Side-chain replacements in a nanobody against a tail fiber protein

The site on this tail fiber protein is a short helix and the loops around it, rich in small and polar residues. Such a surface offers many hydrogen-bonding groups, but a binder must pair with them well enough to repay the loss of their water, while fitting its own side chains around them. All structures and binding outcomes here come from computation, and none from measurement.

Target sequence: MDKKRLKSALSRDLDNQVYDETEEGIYFPRHGVMASGEYFDRINGGEWQRTPNLITKEGRIDAINTYIGSKAKPVGFYLALFSGAAAPADNWTAANFATVASEIVSLSEGYTLPTRAQFISTNATVDTFIDNMANVARLTIATASQLNVTGTALLTNSARGGTTGVLVSATKYPAARTFQDGDTYDVGYRFALTS

Starting nanobody: QVQLQESGGGLVQAGGSLRLSCAASGTFYNISNMGWYRQAPGKERELVASITRDGRANYADSVKGRFTISRDNAKNTVYLQMNSLKPEDTAVYYCAVVDLVDPRTNPIDTYWGQGTQVTVSS

Modelled complex:
């Protein structure tokens, strides 16, 4: 009769999960698979900053279709920078990203790599995450005065300002990053499945 | 519903100029970023230029210094002044307009124009 005291506002796994007993009743931890992601960034080799992502609806659909469905894996994944004021929305897509986010697309007021930065990952082995932290994307900033970056995104197409492929995830930083000409910018992303 | 009306395309000789316009009308909450994209035959649609509500412009490298984006917020109209046109600029040009439904929670609507042809002859 473990479930008669469960609060309707608290969700816990009832039958197959680890639980604790107390004098007030039985607590059941919630179990399921959660997808999460986190962006890492640093300027000029400084301290890493970490920002939780939004995995877009387009990104979640693509993940399901390529994992269990019949869709071919994307050829590659690429990190883009943006300068817009809007925070990521679930209905951001690769098609609208460049305008919605004010993607940084210039070699002279942006970064000197002519494409979005390739996400070069290491496959998971023991832990259930994948990232590029062994091979971070390093960008060189170019600007006539000052460049501001408000966030980062992961896409399946390398073309800056492009509209094809999938927008997998994005984040807006709590505070904009400010750059001078010639600054280096390291960008990482971690995707995890947890239970 | 937002409707977009693009105008100003056409045929022009290399080195010439064109000015594109895109006017947004209908029901919207808060028009924010606007932009121009182009698609040449056999190529992907690509960003040409975008502009924020406060007038910060962003240009593809291939057009920087030749094209100028501007907007009139009272008319919800975005413009693309295209100078020193090259045959490589030949494409269908599309207006894009973002409406921010809720500035706190991020729902957005993006609207696309029907496209206007620009042809640059050598």
């Amino acid at each position: 009769m473990d479930k008669k005291r469960l609060k309707s506002a608290l969700s816990r796994d009832l039958d197959n999960q680890v639980y604790d007993e107390t004098e007030e009743g039985i607590y059941f931890p919630r179990h399921g698979v959660m997808a999460s992601g986190e962006y890492f960034d640093r300027i000029n080799g400084g301290e890493w900053q970490r920002t939780p992502n939004l995995i877009t609806k387009e990104g979640r659909i693509d993940a399901i279709n390529t994992y269990i469905g019949s869709k071919a894996k994307p050829v590659g994944f690429y990190l883009a920078l943006f300068s817009g004021a809007a925070a990521p929305a679930d209905n951001w897509t690769a098609a609208n990203f460049a305008t919605v986010a004010s993607e940084i697309v210039s070699l002279s007021e942006g970064y000197t790599l002519p494409t979005r930065a390739q996400f070069i990952s290491t496959n998971a082995t023991v832990d259930t995450f994948i990232d590029n932290m062994a091979n971070v994307a390093r960008l060189t900033i170019a600007t006539a005065s000052q460049l501001n970056v408000t966030g980062t995104a992961l896409l399946t197409n390398s073309a800056r300002g492009g509209t094809t492929g999938v927008l997998v995830s994005a984040t807006k930083y709590p505070a904009a990053r400010t750059f001078q000409d010639g600054d280096t910018y390291d960008v990482g992303y971690r995707f995890a499945l947890t239970s | 519903q937002v409707q977009l009306q693009e105008s100003g395309g056409g045929l022009v000789q290399a080195g010439g100029s064109l000015r594109l316009s895109c006017a947004a009308s209908g029901t919207f909450y808060n028009i924010s970023n606007m932009g121009w994209y182009r698609q040449a035959p056999g190529k992907e649609r690509e960003l040409v230029a975008s502009i924020t509500r406060d007038g910060r412009a962003n240009y593809a490298d291939s057009v920087k210094g030749r094209f100028t984006i501007s907007r009139d917020n009272a008319k919800n109209t975005v413009y693309l002044q295209m100078n020193s046109l090259k045959p490589e600029d030949t494409a269908v040009y599309y207006c894009a307009v973002v409406d921010l439904v809720d500035p706190r929670t991020n729902p957005i609507d993006t609207y696309w124009g029907q496209g206007t042809q620009v042809t640059v002859s050598s």

Numbering runs sequentially along each chain, without an antibody scheme. Every replacement is in the nanobody, and each mutant is built from and compared with the best design so far, initially the starting one.

Mutant 1. Methionine 34 in CDR1 and alanine 96 in CDR3 both graze target Thr99. What follows from changing methionine 34 to threonine and alanine 96 to tyrosine? Prediction: The pair is computed to be strongly unfavorable, and no reliable binding arrangement emerges. These positions usually face a nanobody's core, so either replacement might disturb the fold beneath the interface.

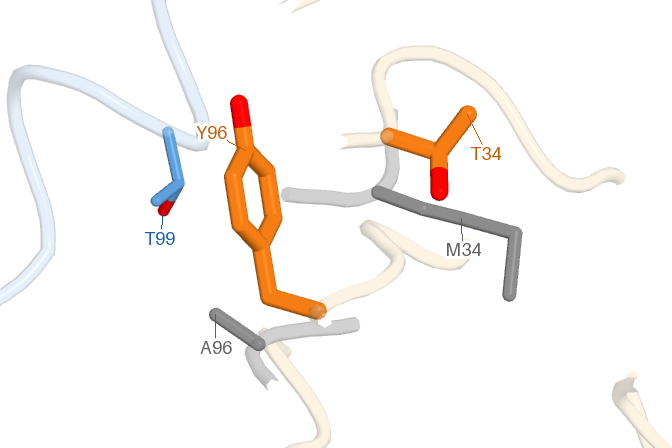
Methionine 34 to threonine and alanine 96 to tyrosine near Thr99, with old side chains gray, new ones orange and target residues blue. In every panel, a dashed line is a polar contact in that particular model; some don't hold up in repeat predictions, and the text doesn't count them.

Mutant 2. Asparagine 58 in CDR2 hydrogen-bonds to the backbone of target Glu103. How does asparagine 58 to valine fare? Prediction: It is expected to hurt badly, leaving the nanobody's placement uncertain. Valine's side chain cannot hydrogen-bond, which probably deprives that backbone group of its partner.

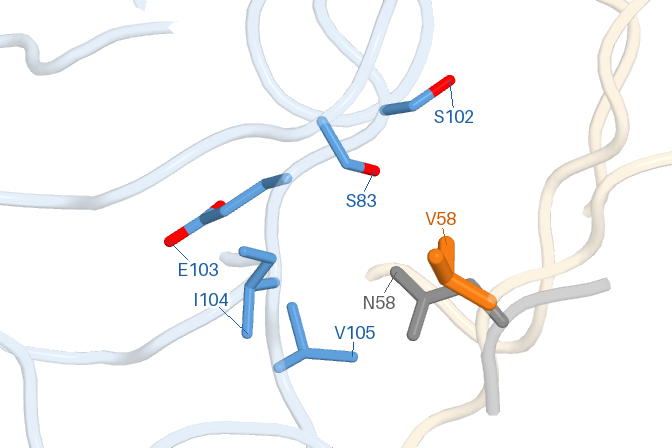
Asparagine 58 to valine, with target Ser102, Glu103 and Val105.

Mutant 3. Serine 50 in CDR2 just brushes target Thr99. What is the effect of serine 50 to threonine? Prediction: The complex is predicted to be greatly destabilized, with no dependable model of it. The hydroxyl remains, so the added methyl may be too much this close to the helix.

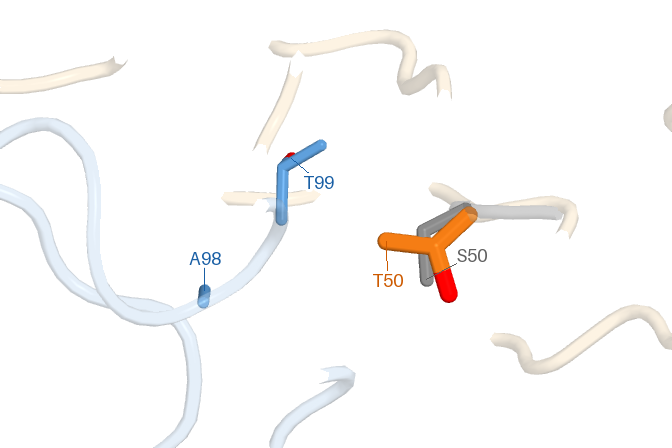
Serine 50 to threonine, overlaid on the earlier pose beside target Ala98 and Thr99.

Mutant 4. Asparagine 33 in CDR1 rests against target Thr99 and hydrogen-bonds to Ser102 and the backbone of Thr99 and Val100. What does asparagine 33 to proline do? Prediction: Binding is predicted to weaken sharply, and no convincing complex forms. Proline cannot supply those hydrogen bonds and may also bend the loop.

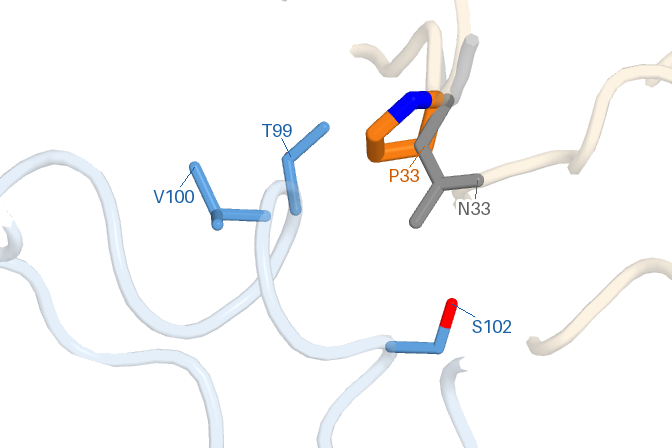
Asparagine 33 to proline, overlaid on the earlier pose with target Thr99, Val100 and Ser102.

Mutant 5. Tyrosine 29 and serine 32 in CDR1 make no lasting target contact. What comes of tyrosine 29 to histidine with serine 32 to aspartate? Prediction: Together they are expected to help, and both are carried forward. Neither new residue touches the target steadily, so contacts explain neither the gain nor which replacement supplies it.

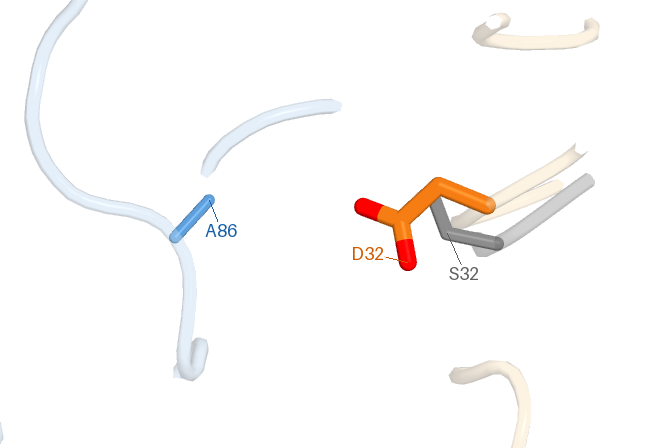
Serine 32 to aspartate, with target Ala86.

Mutant 6. Threonine 52 in CDR2 grazes target Ser102, and asparagine 106 in CDR3 now only skims target Ala87, Pro88 and Ala89. How do threonine 52 to tyrosine and asparagine 106 to valine perform together? Prediction: They are computed to be very unfavorable, with the binding geometry unresolved. Ring bulk at 52 or a lost amide at 106 could be responsible.

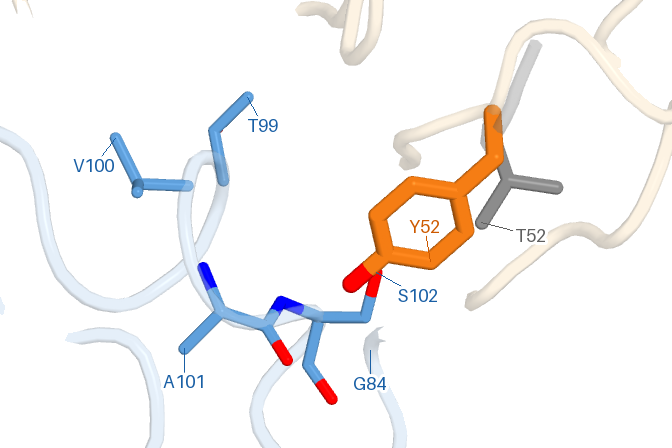
Threonine 52 to tyrosine, overlaid on the earlier pose near target Gly84, Val100 and Ser102.

Mutant 7. With threonine 52 still at the edge of target Ser102, what about threonine 52 to arginine alone? Prediction: A large loss of binding is predicted, again without a trustworthy complex. This position alone can therefore matter greatly, perhaps because a long, charged side chain fits poorly here.

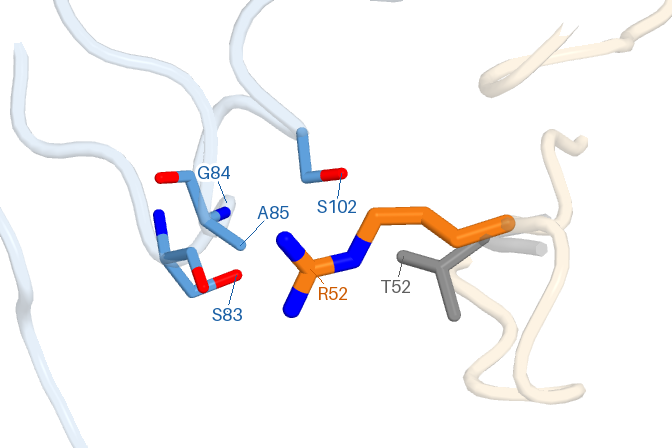
Threonine 52 to arginine, overlaid on the earlier pose near target Ser83, Gly84 and Ser102.

Mutant 8. Isoleucine 108 in CDR3 lies against target Trp92 and Val100, and its backbone hydrogen-bonds to target Asn91. What results from isoleucine 108 to valine? Prediction: It is predicted to stabilize the complex and joins the best design so far. Valine keeps the hydrogen bond and the Trp92 contact but drops Val100. Losing one carbon may let the loop settle more comfortably.

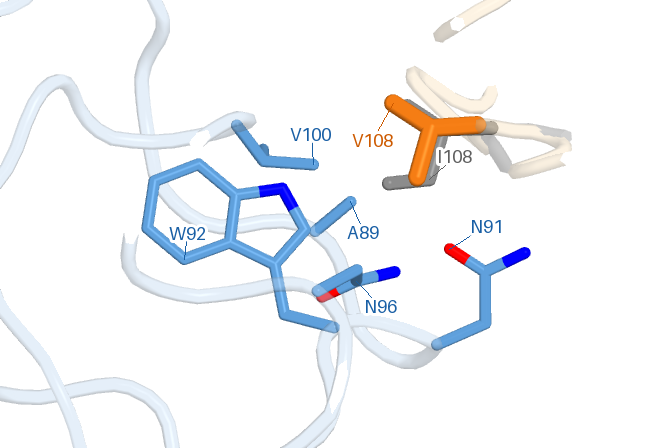
Isoleucine 108 to valine, with target Asn91, Trp92 and Val100.

Mutant 9. Glycine 35 in CDR1 barely reaches target Thr99, while tyrosine 59 in CDR2 brushes target Val105 and Ser106. What happens with glycine 35 to leucine plus tyrosine 59 to isoleucine? Prediction: The combination is expected to hurt severely, and the nanobody finds no clear placement. Leucine may crowd the helix, although the lost tyrosine could also contribute.

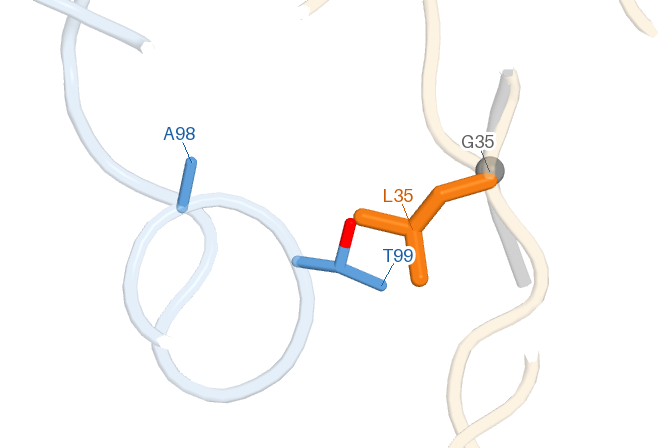
Glycine 35 to leucine, overlaid on the earlier pose beside target Ala98 and Thr99.

Mutant 10. Starting again from the glycine beside target Thr99, how does glycine 35 to arginine compare? Prediction: It is predicted to destabilize the complex greatly, leaving no credible arrangement. As with leucine, the likely difficulty is that the helix occupies the space a large side chain would need.

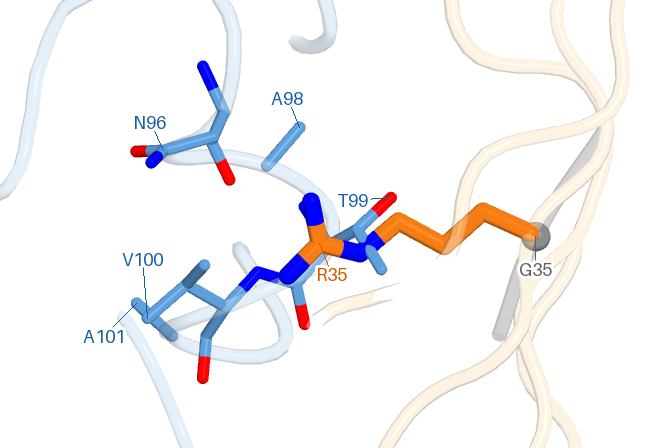
Glycine 35 to arginine, overlaid on the earlier pose with target Asn96, Thr99 and Val100.

Mutant 11. Proline 107 in CDR3 lightly touches target Ala89 and Asn91. What does proline 107 to aspartate bring? Prediction: This replacement is predicted to strengthen binding and is kept. Aspartate sits against Asn91, though no hydrogen bond appears. A polar side chain may suit that neighbor, or removing the proline ring may relax the loop.

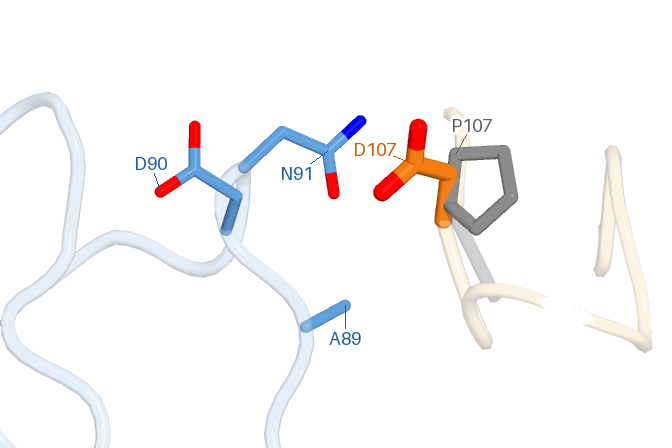
Proline 107 to aspartate, with target Ala89, Asp90 and Asn91.

Mutant 12. Arginine 56 in CDR2 now hydrogen-bonds to the side chain and backbone of target Ser83, and valine 108 holds target Asn91 through its backbone. What of arginine 56 to tryptophan with valine 108 to glutamine? Prediction: The computed effect is heavily unfavorable, and the complex is poorly defined. Losing arginine's hydrogen bonds or lengthening residue 108 could each account for it.

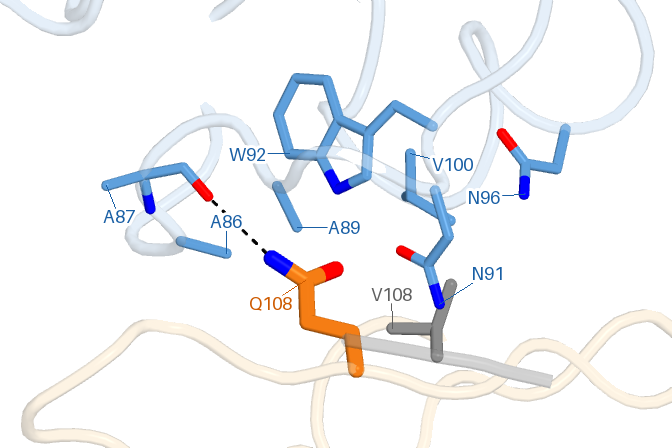
Valine 108 to glutamine, with target Asn91, Trp92 and Val100.

Mutant 13. Given that same backbone bond to target Asn91, what does valine 108 to leucine do? Prediction: It is expected to hurt, so valine stays. Leucine keeps the bond and presses against target Asn91 and Val100, but the nanobody's Asp107 loses its contact with Asn91. As with isoleucine, reaching Val100 brings no net gain, suggesting that extra bulk shifts the loop.

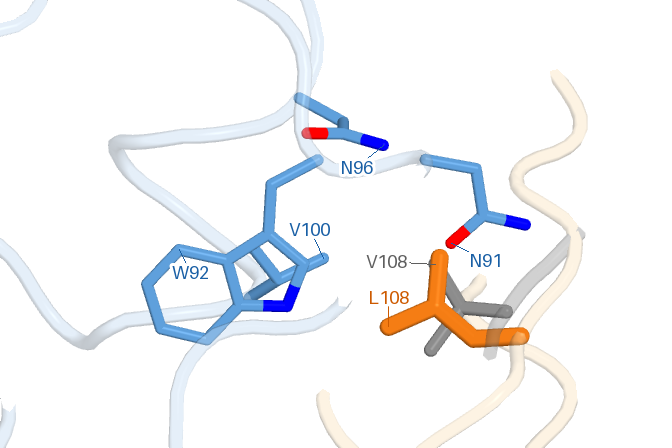
Valine 108 to leucine, with target Asn91, Trp92 and Val100.

Mutant 14. Threonine 52 still grazes target Ser102. How does the similarly shaped replacement, threonine 52 to valine, fare? Prediction: Binding is predicted to weaken, though less than with arginine. Valine grazes Ser102 too, so contacts do not explain the loss. Threonine's hydroxyl may matter as well as its size.

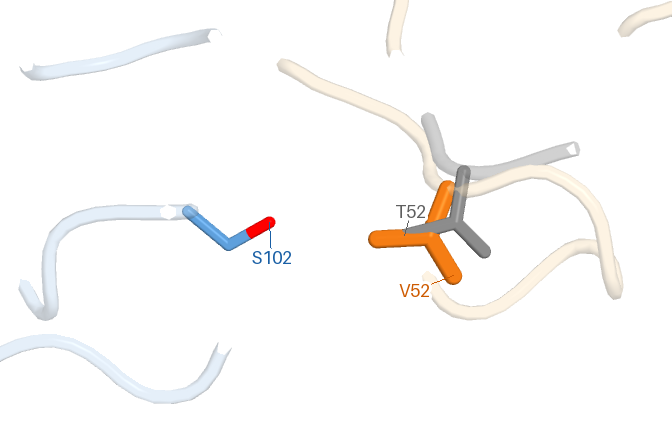
Threonine 52 to valine, beside target Ser102.

Mutant 15. Serine 50 now skims target Ala98 and Thr99. What follows from serine 50 to tryptophan? Prediction: It is computed to be highly unfavorable. Tryptophan lies against target Ser102 and Glu103 and hydrogen-bonds to the Glu103 backbone, while nanobody Val98 and Asn106 gain contacts with target Thr99 and Ala87, respectively. However, nanobody Asn58 loses its own bond to Glu103, and Tyr37 its packing on Thr99. The ring apparently displaces better interactions, consistent with the crowding suspected for threonine.

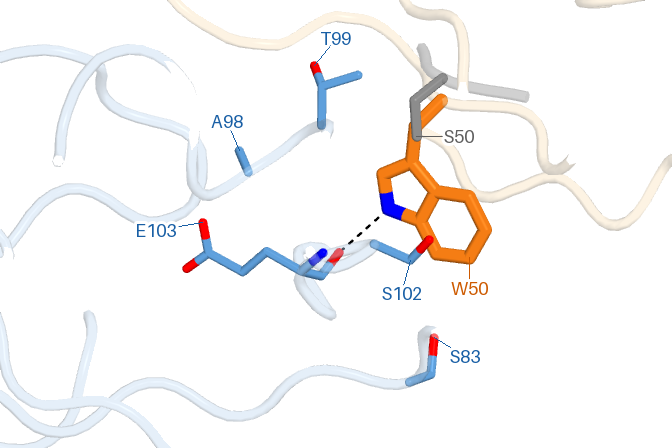
Serine 50 to tryptophan, with target Thr99, Ser102 and Glu103.

Mutant 16. In CDR3, valine 108 makes its backbone bond to target Asn91, and threonine 110 touches and hydrogen-bonds to target Asn96. What comes of valine 108 to tyrosine with threonine 110 to isoleucine? Prediction: Marked destabilization is predicted, with no reliable placement. Tyrosine adds bulk and isoleucine removes a hydrogen-bonding hydroxyl, and their effects cannot be separated.

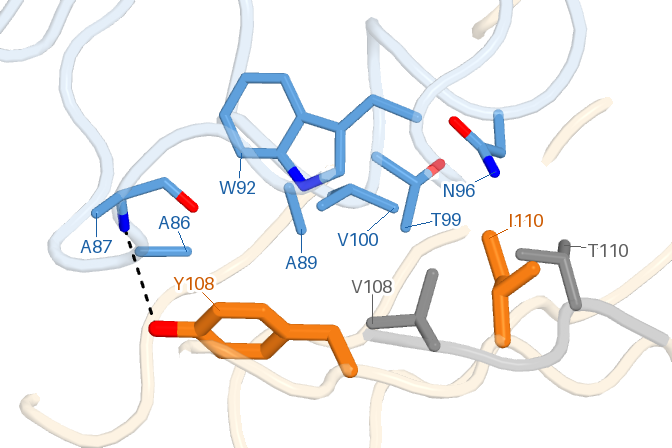
Valine 108 to tyrosine and threonine 110 to isoleucine, with target Trp92, Asn96 and Val100.

The best design overall is mutant 11, which carries His29, Asp32, Asp107 and Val108. It is predicted to bind far more strongly than the starting nanobody, through a confidently modelled interface.

Final nanobody: QVQLQESGGGLVQAGGSLRLSCAASGTFHNIDNMGWYRQAPGKERELVASITRDGRANYADSVKGRFTISRDNAKNTVYLQMNSLKPEDTAVYYCAVVDLVDPRTNDVDTYWGQGTQVTVSS

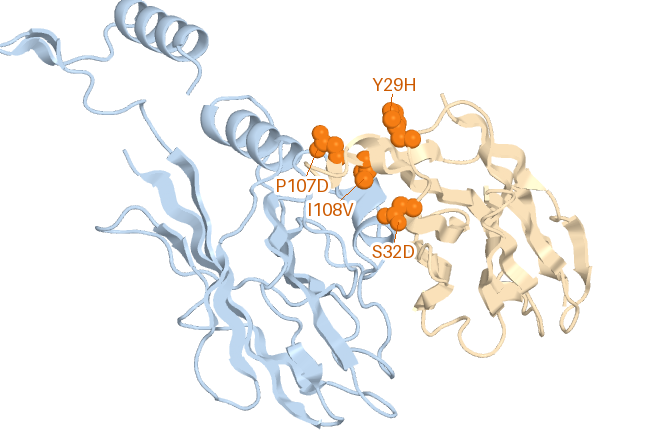
The final complex, with the target pale blue, the nanobody pale orange and side chains that differ from the start as orange spheres.

For this target, the predictions favor compact side chains near the helix and polar partners for exposed backbone. Nanobody Asn33 bonds to target Thr99 and Val100, Asn58 to Glu103, Arg56 to Ser83 and Thr110 to Asn96, although the last two were replaced only in pairs. Beside target Asn91, the favored residues are aspartate at 107 and a small, branched valine at 108. His29 and Asp32 are favored together, for unclear reasons.

Untested nanobody positions carry the rest of the modelled interface. Tyr37 engages target Thr99 and Thr163, Glu44 bonds to Asn157 and Thr164, and Arg45 holds Thr163. Leu47 supplies a nonpolar contact with Ala98, Val105 and Gly161, Val98 meets Val100, and Asp61 bonds to Ser106 and Leu107 while forming a salt bridge with Arg160.

The predictions argue against enlarging nanobody Gly35, Ser50, Thr52 or Val108, and against removing the polar groups at 33, 52 and 58. A residue that scarcely touches this target may have no room to grow, and a new contact can cost more than it brings.